# Varying a minibinder against a thioesterase-like protein

Our target is the fluoroacetyl-CoA-specific thioesterase-like domain-containing protein from Bacillota.

Here is the target sequence: MEVDIIKNKITEGLSITYQKQTTASDAYVSNTSSIENLVSTPALLSMIVEASCNMLDSLIPQQYLTVGNKLELSHINPTLVGDTITLILTVEKVDGNKILLDIVGADSNGRICLGKYNKVIVERNKLMENAYKRSKDW

And here is our starting minibinder, 65 residues long: MTYEEAKELAKGDPEVKKAFAELAKVLKKHGIKPVAFYYLNKNSSLKQILKMVKATKNVIESLDQ

Structure prediction before any mutation:
Amino acid sequence: MEVDIIKNKITEGLSITYQKQTTASDAYVSNTSSIENLVSTPALLSMIVEASCNMLDSLIPQQYLTVGNKLELSHINPTLVGDTITLILTVEKVDGNKILLDIVGADSNGRICLGKYNKVIVERNKLMENAYKRSKDW
Amino acid sequence: MTYEEAKELAKGDPEVKKAFAELAKVLKKHGIKPVAFYYLNKNSSLKQILKMVKATKNVIESLDQ
Repeated sequence: MEVDIIKNKITEGLSITYQKQTTASDAYVSNTSSIENLVSTPALLSMIVEASCNMLDSLIPQQYLTVGNKLELSHINPTLVGDTITLILTVEKVDGNKILLDIVGADSNGRICLGKYNKVIVERNKLMENAYKRSKDW
Repeated sequence: MTYEEAKELAKGDPEVKKAFAELAKVLKKHGIKPVAFYYLNKNSSLKQILKMVKATKNVIESLDQ
């Protein structure tokens, strides 16, 4: 594995700032109208995943990608649709092919989330082989 | 866009330069090495850069609450 080359580009303290003005597509859609104007936890998680891929996958050779294996999120304050969310993801720890990210996010009214996101650098082809093997159609 | 690229684009603007200096203090305090601003690119305006830098600083400062 080319871990030493990868480790030189992904180091503790590396960060990305991700910002999005939220829209109706970010809302929690349910049978009640009382939550249609609030940004959903799944939308926030999607932003976190997008930011993580943007930061990390650009720093490793193309035959590799990063995949998540554990995400812990405290979504502690609601955000109105139309407000802007700012996320900062920071590399807290690198251990071989494992990367631990710290997550903090805020909207215009203050902090809305905190979390940890475990990602793993994997070979693209081996990831696909494993998925097919598990399906028994492989 | 990388942090250094955004800083270079803005080096001639006193307000944005001050905003970067303030961000640098909070980054150092929290041990954060900035890599990128997701939505900034070479065509971004100085206003957009300033807004992103201030937002980044504000989020990091929220960790002190």

Every verdict on binding comes from scoring the interface in a predicted structure, so structures and outcomes alike are computed rather than measured.

## 1. Position 36

Let's begin on the binder's strand, with A to I at position 36. The alanine's backbone is hydrogen-bonded to that of target T17.

This candidate ranks about level with the starting design, which remains the parent, our best so far. Isoleucine reaches target I16 and pairs with the backbone of S15, but binder K33 and V35 lose their backbone pairing with S15, and V35 leaves target L14. Gains and losses may simply cancel.

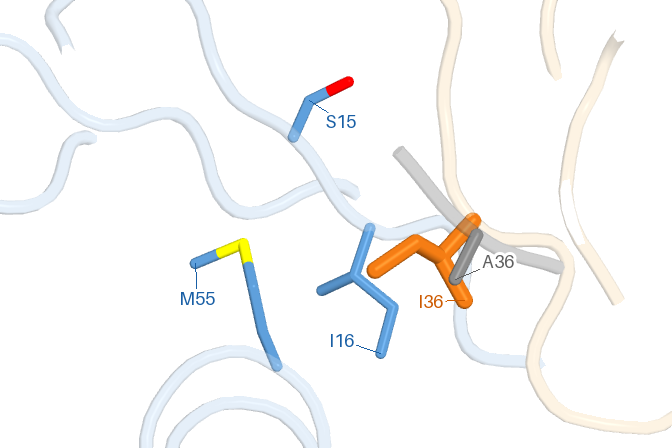
A to I at position 36, with the old side chain gray, the new one orange, and target S15, I16 and M55 blue. The close-ups each come from a single predicted structure, whose polar contacts are dashed; some don't hold up in repeat predictions, and the text doesn't count them.

## 2. Position 39

Next comes Y to P at position 39, in the loop just past the strand, where the tyrosine rests against target Q19.

The candidate scores far above the parent and takes its place. Proline hardly grazes Q19, but binder Y38 now pairs with the Q19 backbone, and binder A36 meets target I16. Proline restricts the backbone, so it probably holds the end of the strand in a shape that extends the pairing.

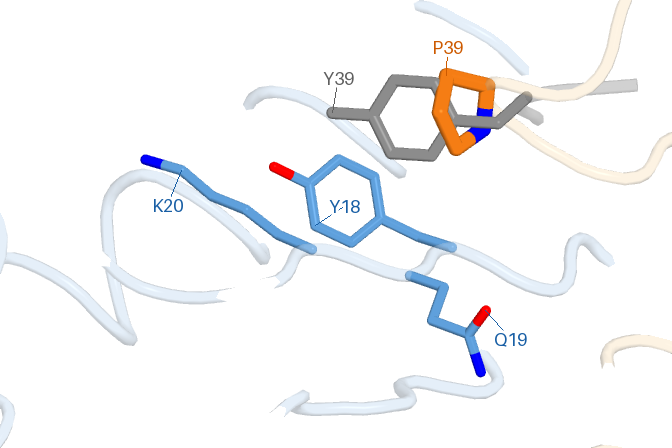
Y to P at position 39, beside target Y18, Q19 and K20.

## 3. Position 34

At the strand's other end we have P to R at position 34. This proline only brushes target S15.

The modelled interaction gets stronger, and we carry the arginine forward. It pairs with the backbones of target G13 and S15, lies against L14 and hydrogen-bonds to the K9 backbone. Binder A36 also pairs with S15, while K33 and V35 give up some contacts. Unlike proline, arginine offers a backbone NH and a long side chain, and both may help.

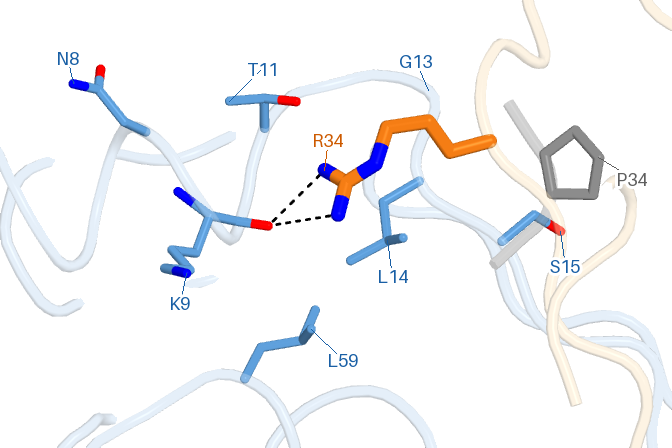
P to R at position 34, with target residues including K9, G13, L14 and S15.

## 4. Positions 36, 37 and 62

Now take three replacements together: A to I at position 36, F to Y at position 37, and S to T at position 62. In the parent, A36 pairs with target S15 and T17, F37 leans on T17, and S62, in the binder's third helix, makes a backbone hydrogen bond to target R111.

The ranking hardly moves, so the parent stays. Those contacts all survive. Isoleucine adds target I16 and M55, threonine settles against R111, and binder V59 gains target G105 and A106. Notice that extra contacts need not improve a prediction.

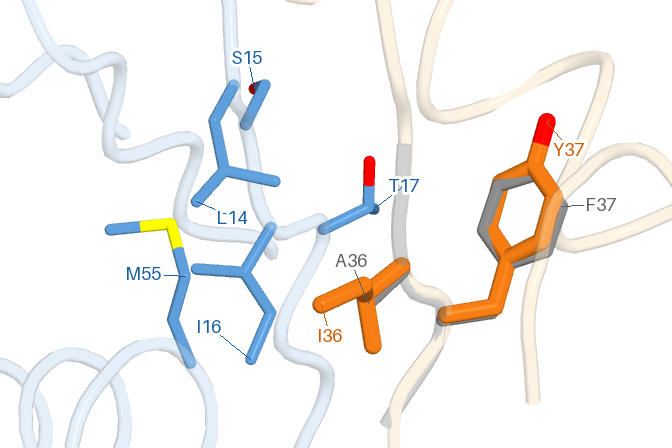
A to I at position 36 and F to Y at position 37, near target S15, I16, T17 and M55.

## 5. Position 38

Consider Y to N at position 38. This strand tyrosine lies against target I16, Y18 and N54, hydrogen-bonds to E50, and pairs with the backbones of T17 and Q19.

The candidate is expected to be a weaker binder, and we keep tyrosine. Asparagine preserves the pairing and still touches I16 and Y18, but loses E50 and N54. It is probably too short to span the gap to that target helix.

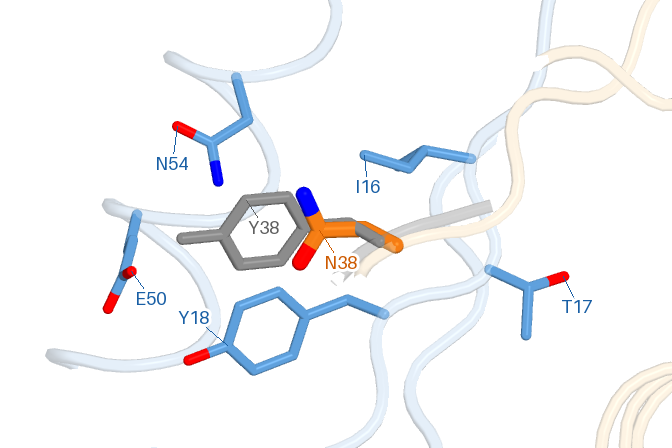
Y to N at position 38, with target I16, T17, Y18, E50 and N54.

## 6. Position 37

One step back along the strand is F to I at position 37, where the ring covers target T17.

This ranks far worse than the parent and is dropped. Isoleucine scarcely reaches T17, and binder R34 loses its backbone bond to target G13. Both side chains are hydrophobic, so shape is the likely issue: a broad ring can cover surface that a shorter, branched group misses.

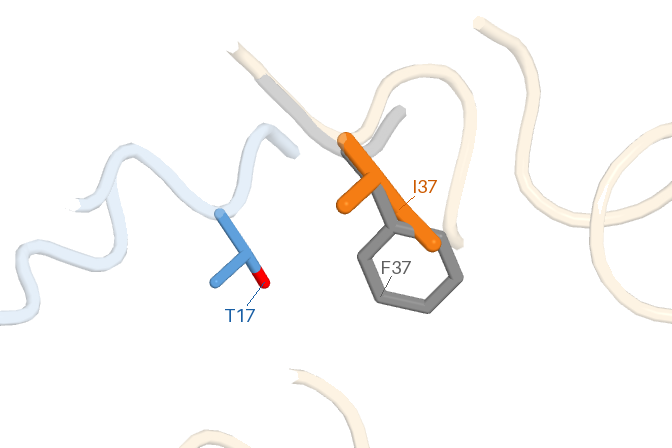
F to I at position 37, next to target T17.

## 7. Position 52

We move to the third helix for M to L at position 52. The methionine lies across target T17 and Q19.

Leucine scores below the parent, so methionine stays. The new side chain touches the same target residues, and the contacts leave this result unexplained.

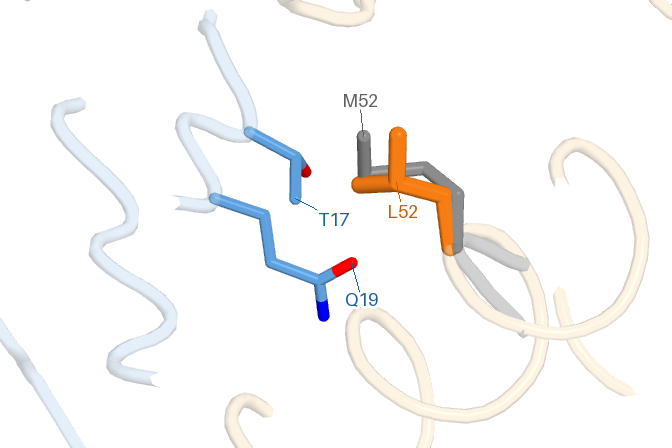
M to L at position 52, facing target T17 and Q19.

## 8. Positions 37, 38 and 55

This candidate combines F to V at position 37, Y to A at position 38, and A to I at position 55. Binder F37 covers target T17, Y38 stretches from the target's strand to E50 and N54, and the helical A55 sits against target T86.

It scores far below the parent and is discarded. The prediction cannot place the binder reliably, so we have no new contacts to read. Losing both rings is a plausible cause, given the single replacements we have seen, though crowding at position 55 could contribute.

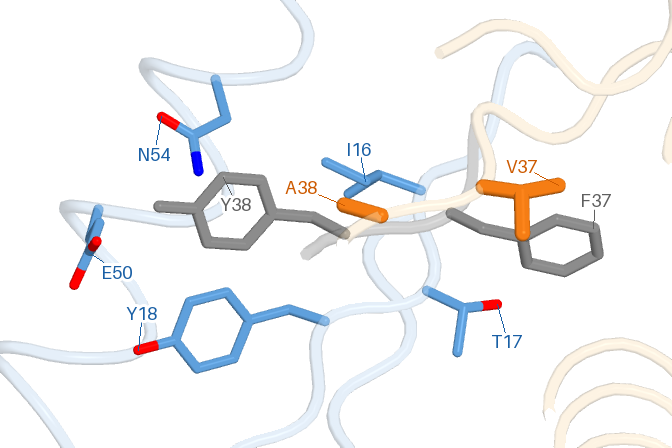
Y to A at position 38 and F to V at position 37, with target I16, T17, Y18, E50 and N54.

## 9. Position 34

What about R to N at position 34? Recall that this strand arginine engages target K9, G13, L14 and S15.

The modelled interaction gets weaker, and arginine is retained. Asparagine manages only a glancing contact with S15. It has a backbone NH too, which suggests that arginine's advantage depends on its side chain as well.

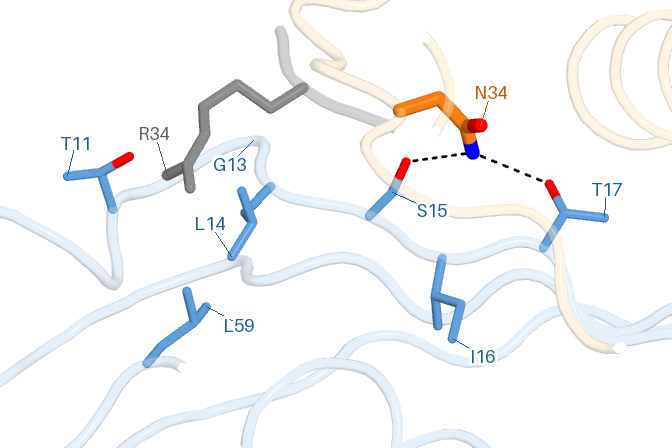
R to N at position 34, among target residues including G13, L14 and S15.

## 10. Position 63

Near the end of the third helix we have L to K at position 63. The leucine touches target V104.

The two designs score about the same, and the parent stands. Lysine keeps the V104 contact and adds a salt bridge to target D102. Such a bridge may gain little if water already solvates both charges well.

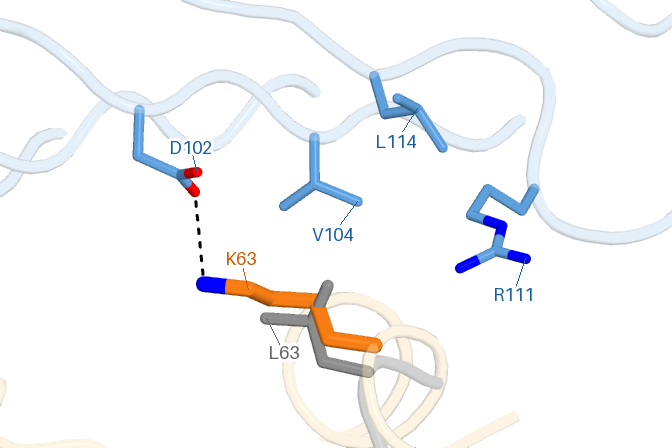
L to K at position 63, with target D102, V104, R111 and L114.

## 11. Positions 32, 51 and 56

Here we have I to T at position 32, K to H at position 51, and T to M at position 56. The binder's loop residue I32 skims target G13, S15 and T90. On its third helix, K51 skims target Q19 and T84, and T56 hydrogen-bonds to target T17.

The candidate is expected to be a far weaker binder, and none of it is kept. Threonine 32 stays marginal, histidine bonds to Q19 and touches T84, and methionine contacts target T17 and I88. However, the hydrogen bond from position 56 is gone, as is binder R34's backbone bond to G13. Covering T17's hydroxyl without a partner could be costly, but we cannot isolate one replacement.

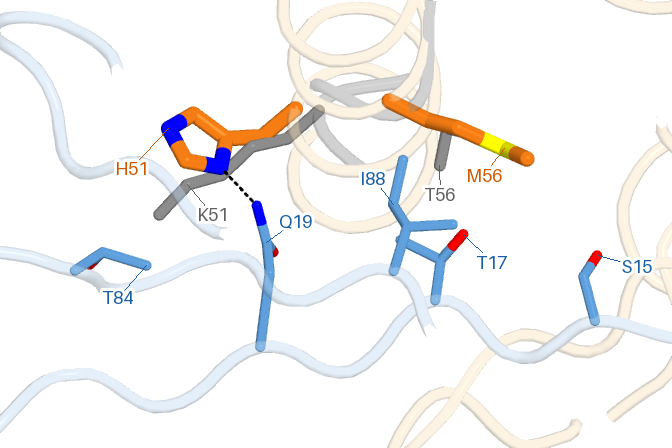
T to M at position 56 and K to H at position 51, near target T17, Q19, T84 and I88.

## 12. Positions 36, 54 and 59

Now we combine A to I at position 36, K to R at position 54, and V to T at position 59. Binder A36 pairs with target S15 and T17. On the binder's helix, K54 has no lasting target contact, while V59 sits against target T86, I88 and V104.

This ranks better and becomes the parent. Isoleucine keeps the pairing and adds target I16 and M55. Threonine trades T86 for target G105 and A106, arginine finds no steady partner, and binder S62 settles against target R111. A closer fit along both strand and helix may be responsible, but candidate 4 gains similar contacts without benefit, so the credit stays with the set.

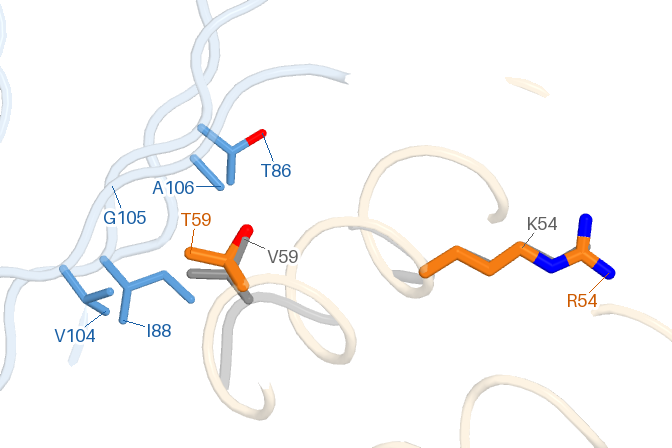
V to T at position 59 and K to R at position 54, with target T86, I88, V104, G105 and A106.

## 13. Positions 52, 59 and 60

These replacements all lie on the third helix: M to I at position 52, T to V at position 59, and I to L at position 60. Methionine touches target T17 and Q19, threonine meets target I88 and V104 through A106, and isoleucine touches I88.

The modelled interaction is essentially unchanged, and we keep the parent. Positions 52 and 60 hold their partners, while valine swaps G105 and A106 for target T86. This face seems to accept more than one packing arrangement.

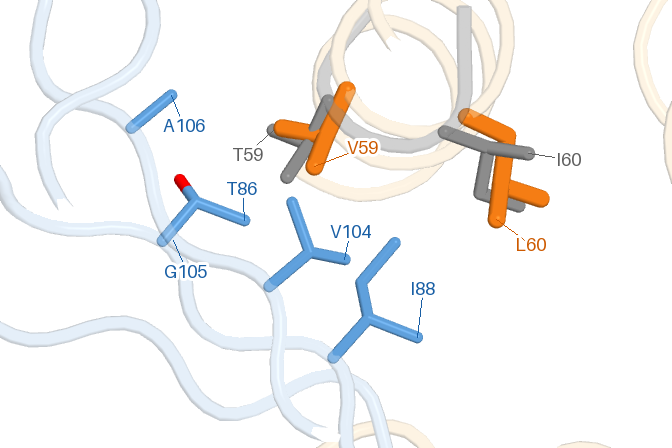
T to V at position 59 and I to L at position 60, against target T86, I88, V104, G105 and A106.

## 14. Position 52

Next is M to S at position 52, which shortens the helical side chain lying over target T17 and Q19.

The candidate ranks alongside the parent and is not adopted. Serine gives up the packing but hydrogen-bonds to Q19, which may compensate. Since leucine ranks worse in an earlier parent, hydrophobic bulk alone does not seem to be what this position needs.

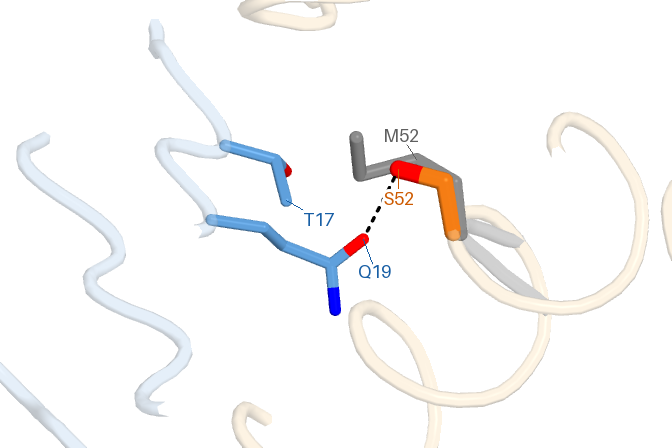
M to S at position 52, beside target T17 and Q19.

## 15. Position 60

Let's look at I to L at position 60 by itself. From the helix, isoleucine contacts target I88.

We see no real change in rank, so the parent stays. Leucine also meets I88, and binder I32 comes to rest on target S15. Either hydrophobic shape appears to serve here.

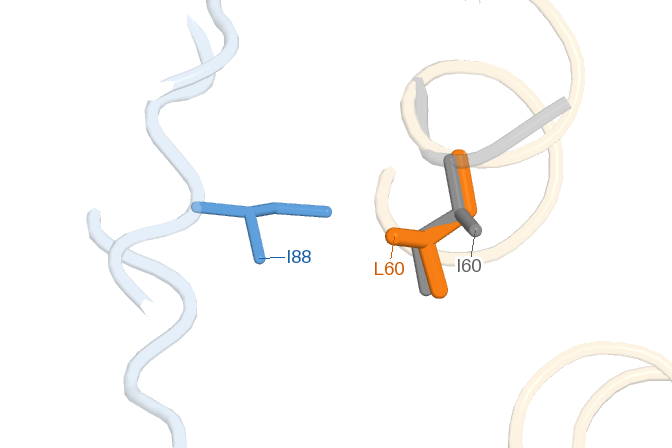
I to L at position 60, next to target I88.

## 16. Position 38

Back on the strand, we have Y to P at position 38. In this parent, tyrosine contacts target I16, Y18 and N54 and pairs with the backbones of T17 and Q19.

The modelled interaction gets far weaker, and tyrosine stays. Proline retains only a faint touch on T17, and new contacts elsewhere, with target L14 and I88, do not make up for it. Asparagine at least preserves the pairing. Proline, lacking a backbone NH, loses that along with the side-chain contacts, which probably explains the larger drop.

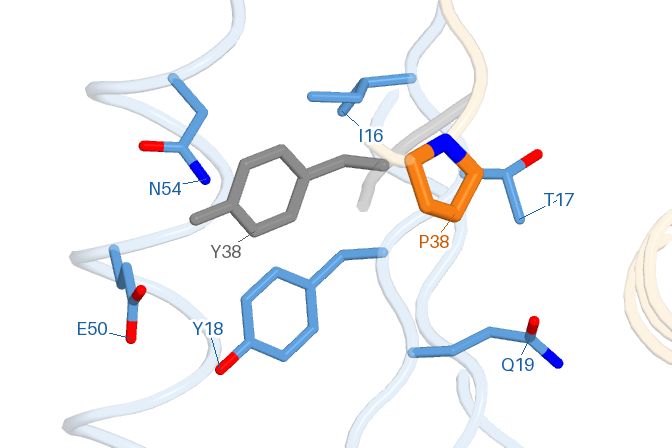
Y to P at position 38, with target I16 through Q19, E50 and N54.

## 17. Positions 13, 59 and 60

Take D to N at position 13, T to V at position 59, and I to L at position 60. The binder's loop aspartate has no persistent target contact. Its helical threonine meets target I88 and V104 through A106, and the isoleucine meets I88.

The candidate scores on a par with the parent, which we retain. Asparagine finds no stable partner, valine again exchanges G105 and A106 for target T86, and leucine keeps I88. As in candidate 13, these conservative replacements seem to be tolerated.

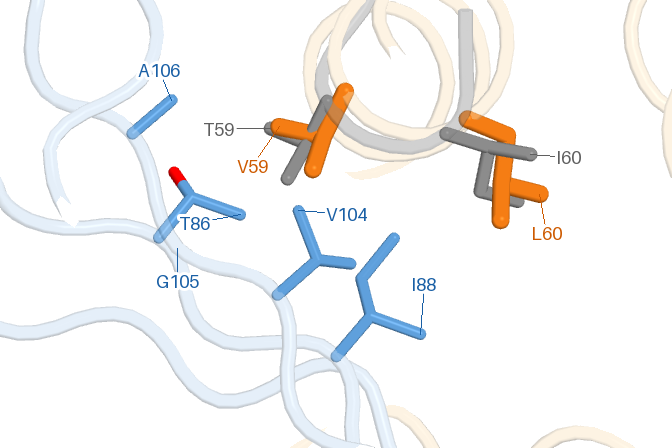
T to V at position 59 and I to L at position 60, near target T86, I88, V104, G105 and A106.

## What this target wants from a binder

The best design overall is candidate 12, which ranks far better than the start and has a confidently predicted interface. It carries P to R at position 34, A to I at position 36, Y to P at position 39, K to R at position 54, and V to T at position 59.

Here is its sequence: MTYEEAKELAKGDPEVKKAFAELAKVLKKHGIKRVIFYPLNKNSSLKQILKMVRATKNTIESLDQ

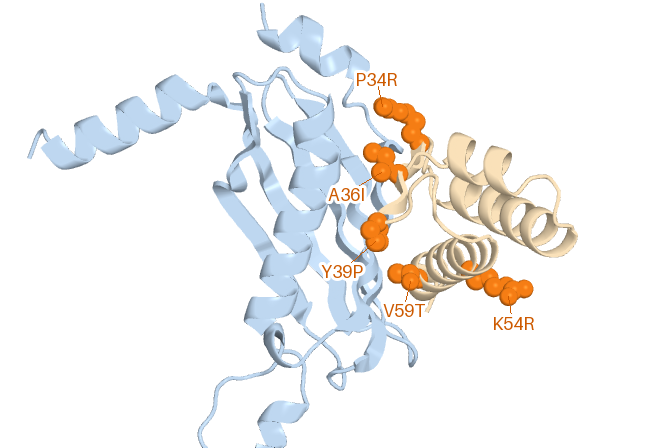
The whole final complex, with the target pale blue, the binder pale orange, and side chains that differ from the start as orange spheres.

So what should you take away? The predictions favor a binder strand that pairs with the target's backbone from G13 to Q19, with arginine at binder position 34 and proline just beyond the strand at 39. Between them, they favor an aromatic ring at 37 over target T17, and tyrosine at 38 reaching toward target N54. Isoleucine fits at 36, though it shows no benefit alone.

The binder's third helix supplies the rest. The favored design has threonine at 56, hydrogen-bonded to target T17. Threonine or valine at 59, and isoleucine or leucine at 60, suit the patch around target I88 and V104. Binder position 63 accepts leucine or lysine, and 52 accepts methionine or serine.

The predictions disfavor smaller, nonaromatic residues at binder positions 37 and 38, with proline especially costly at 38. They also count against proline or asparagine at 34 and leucine at 52. Be wary, too, of giving up the hydrogen bond at 56, although that evidence comes from a combined change.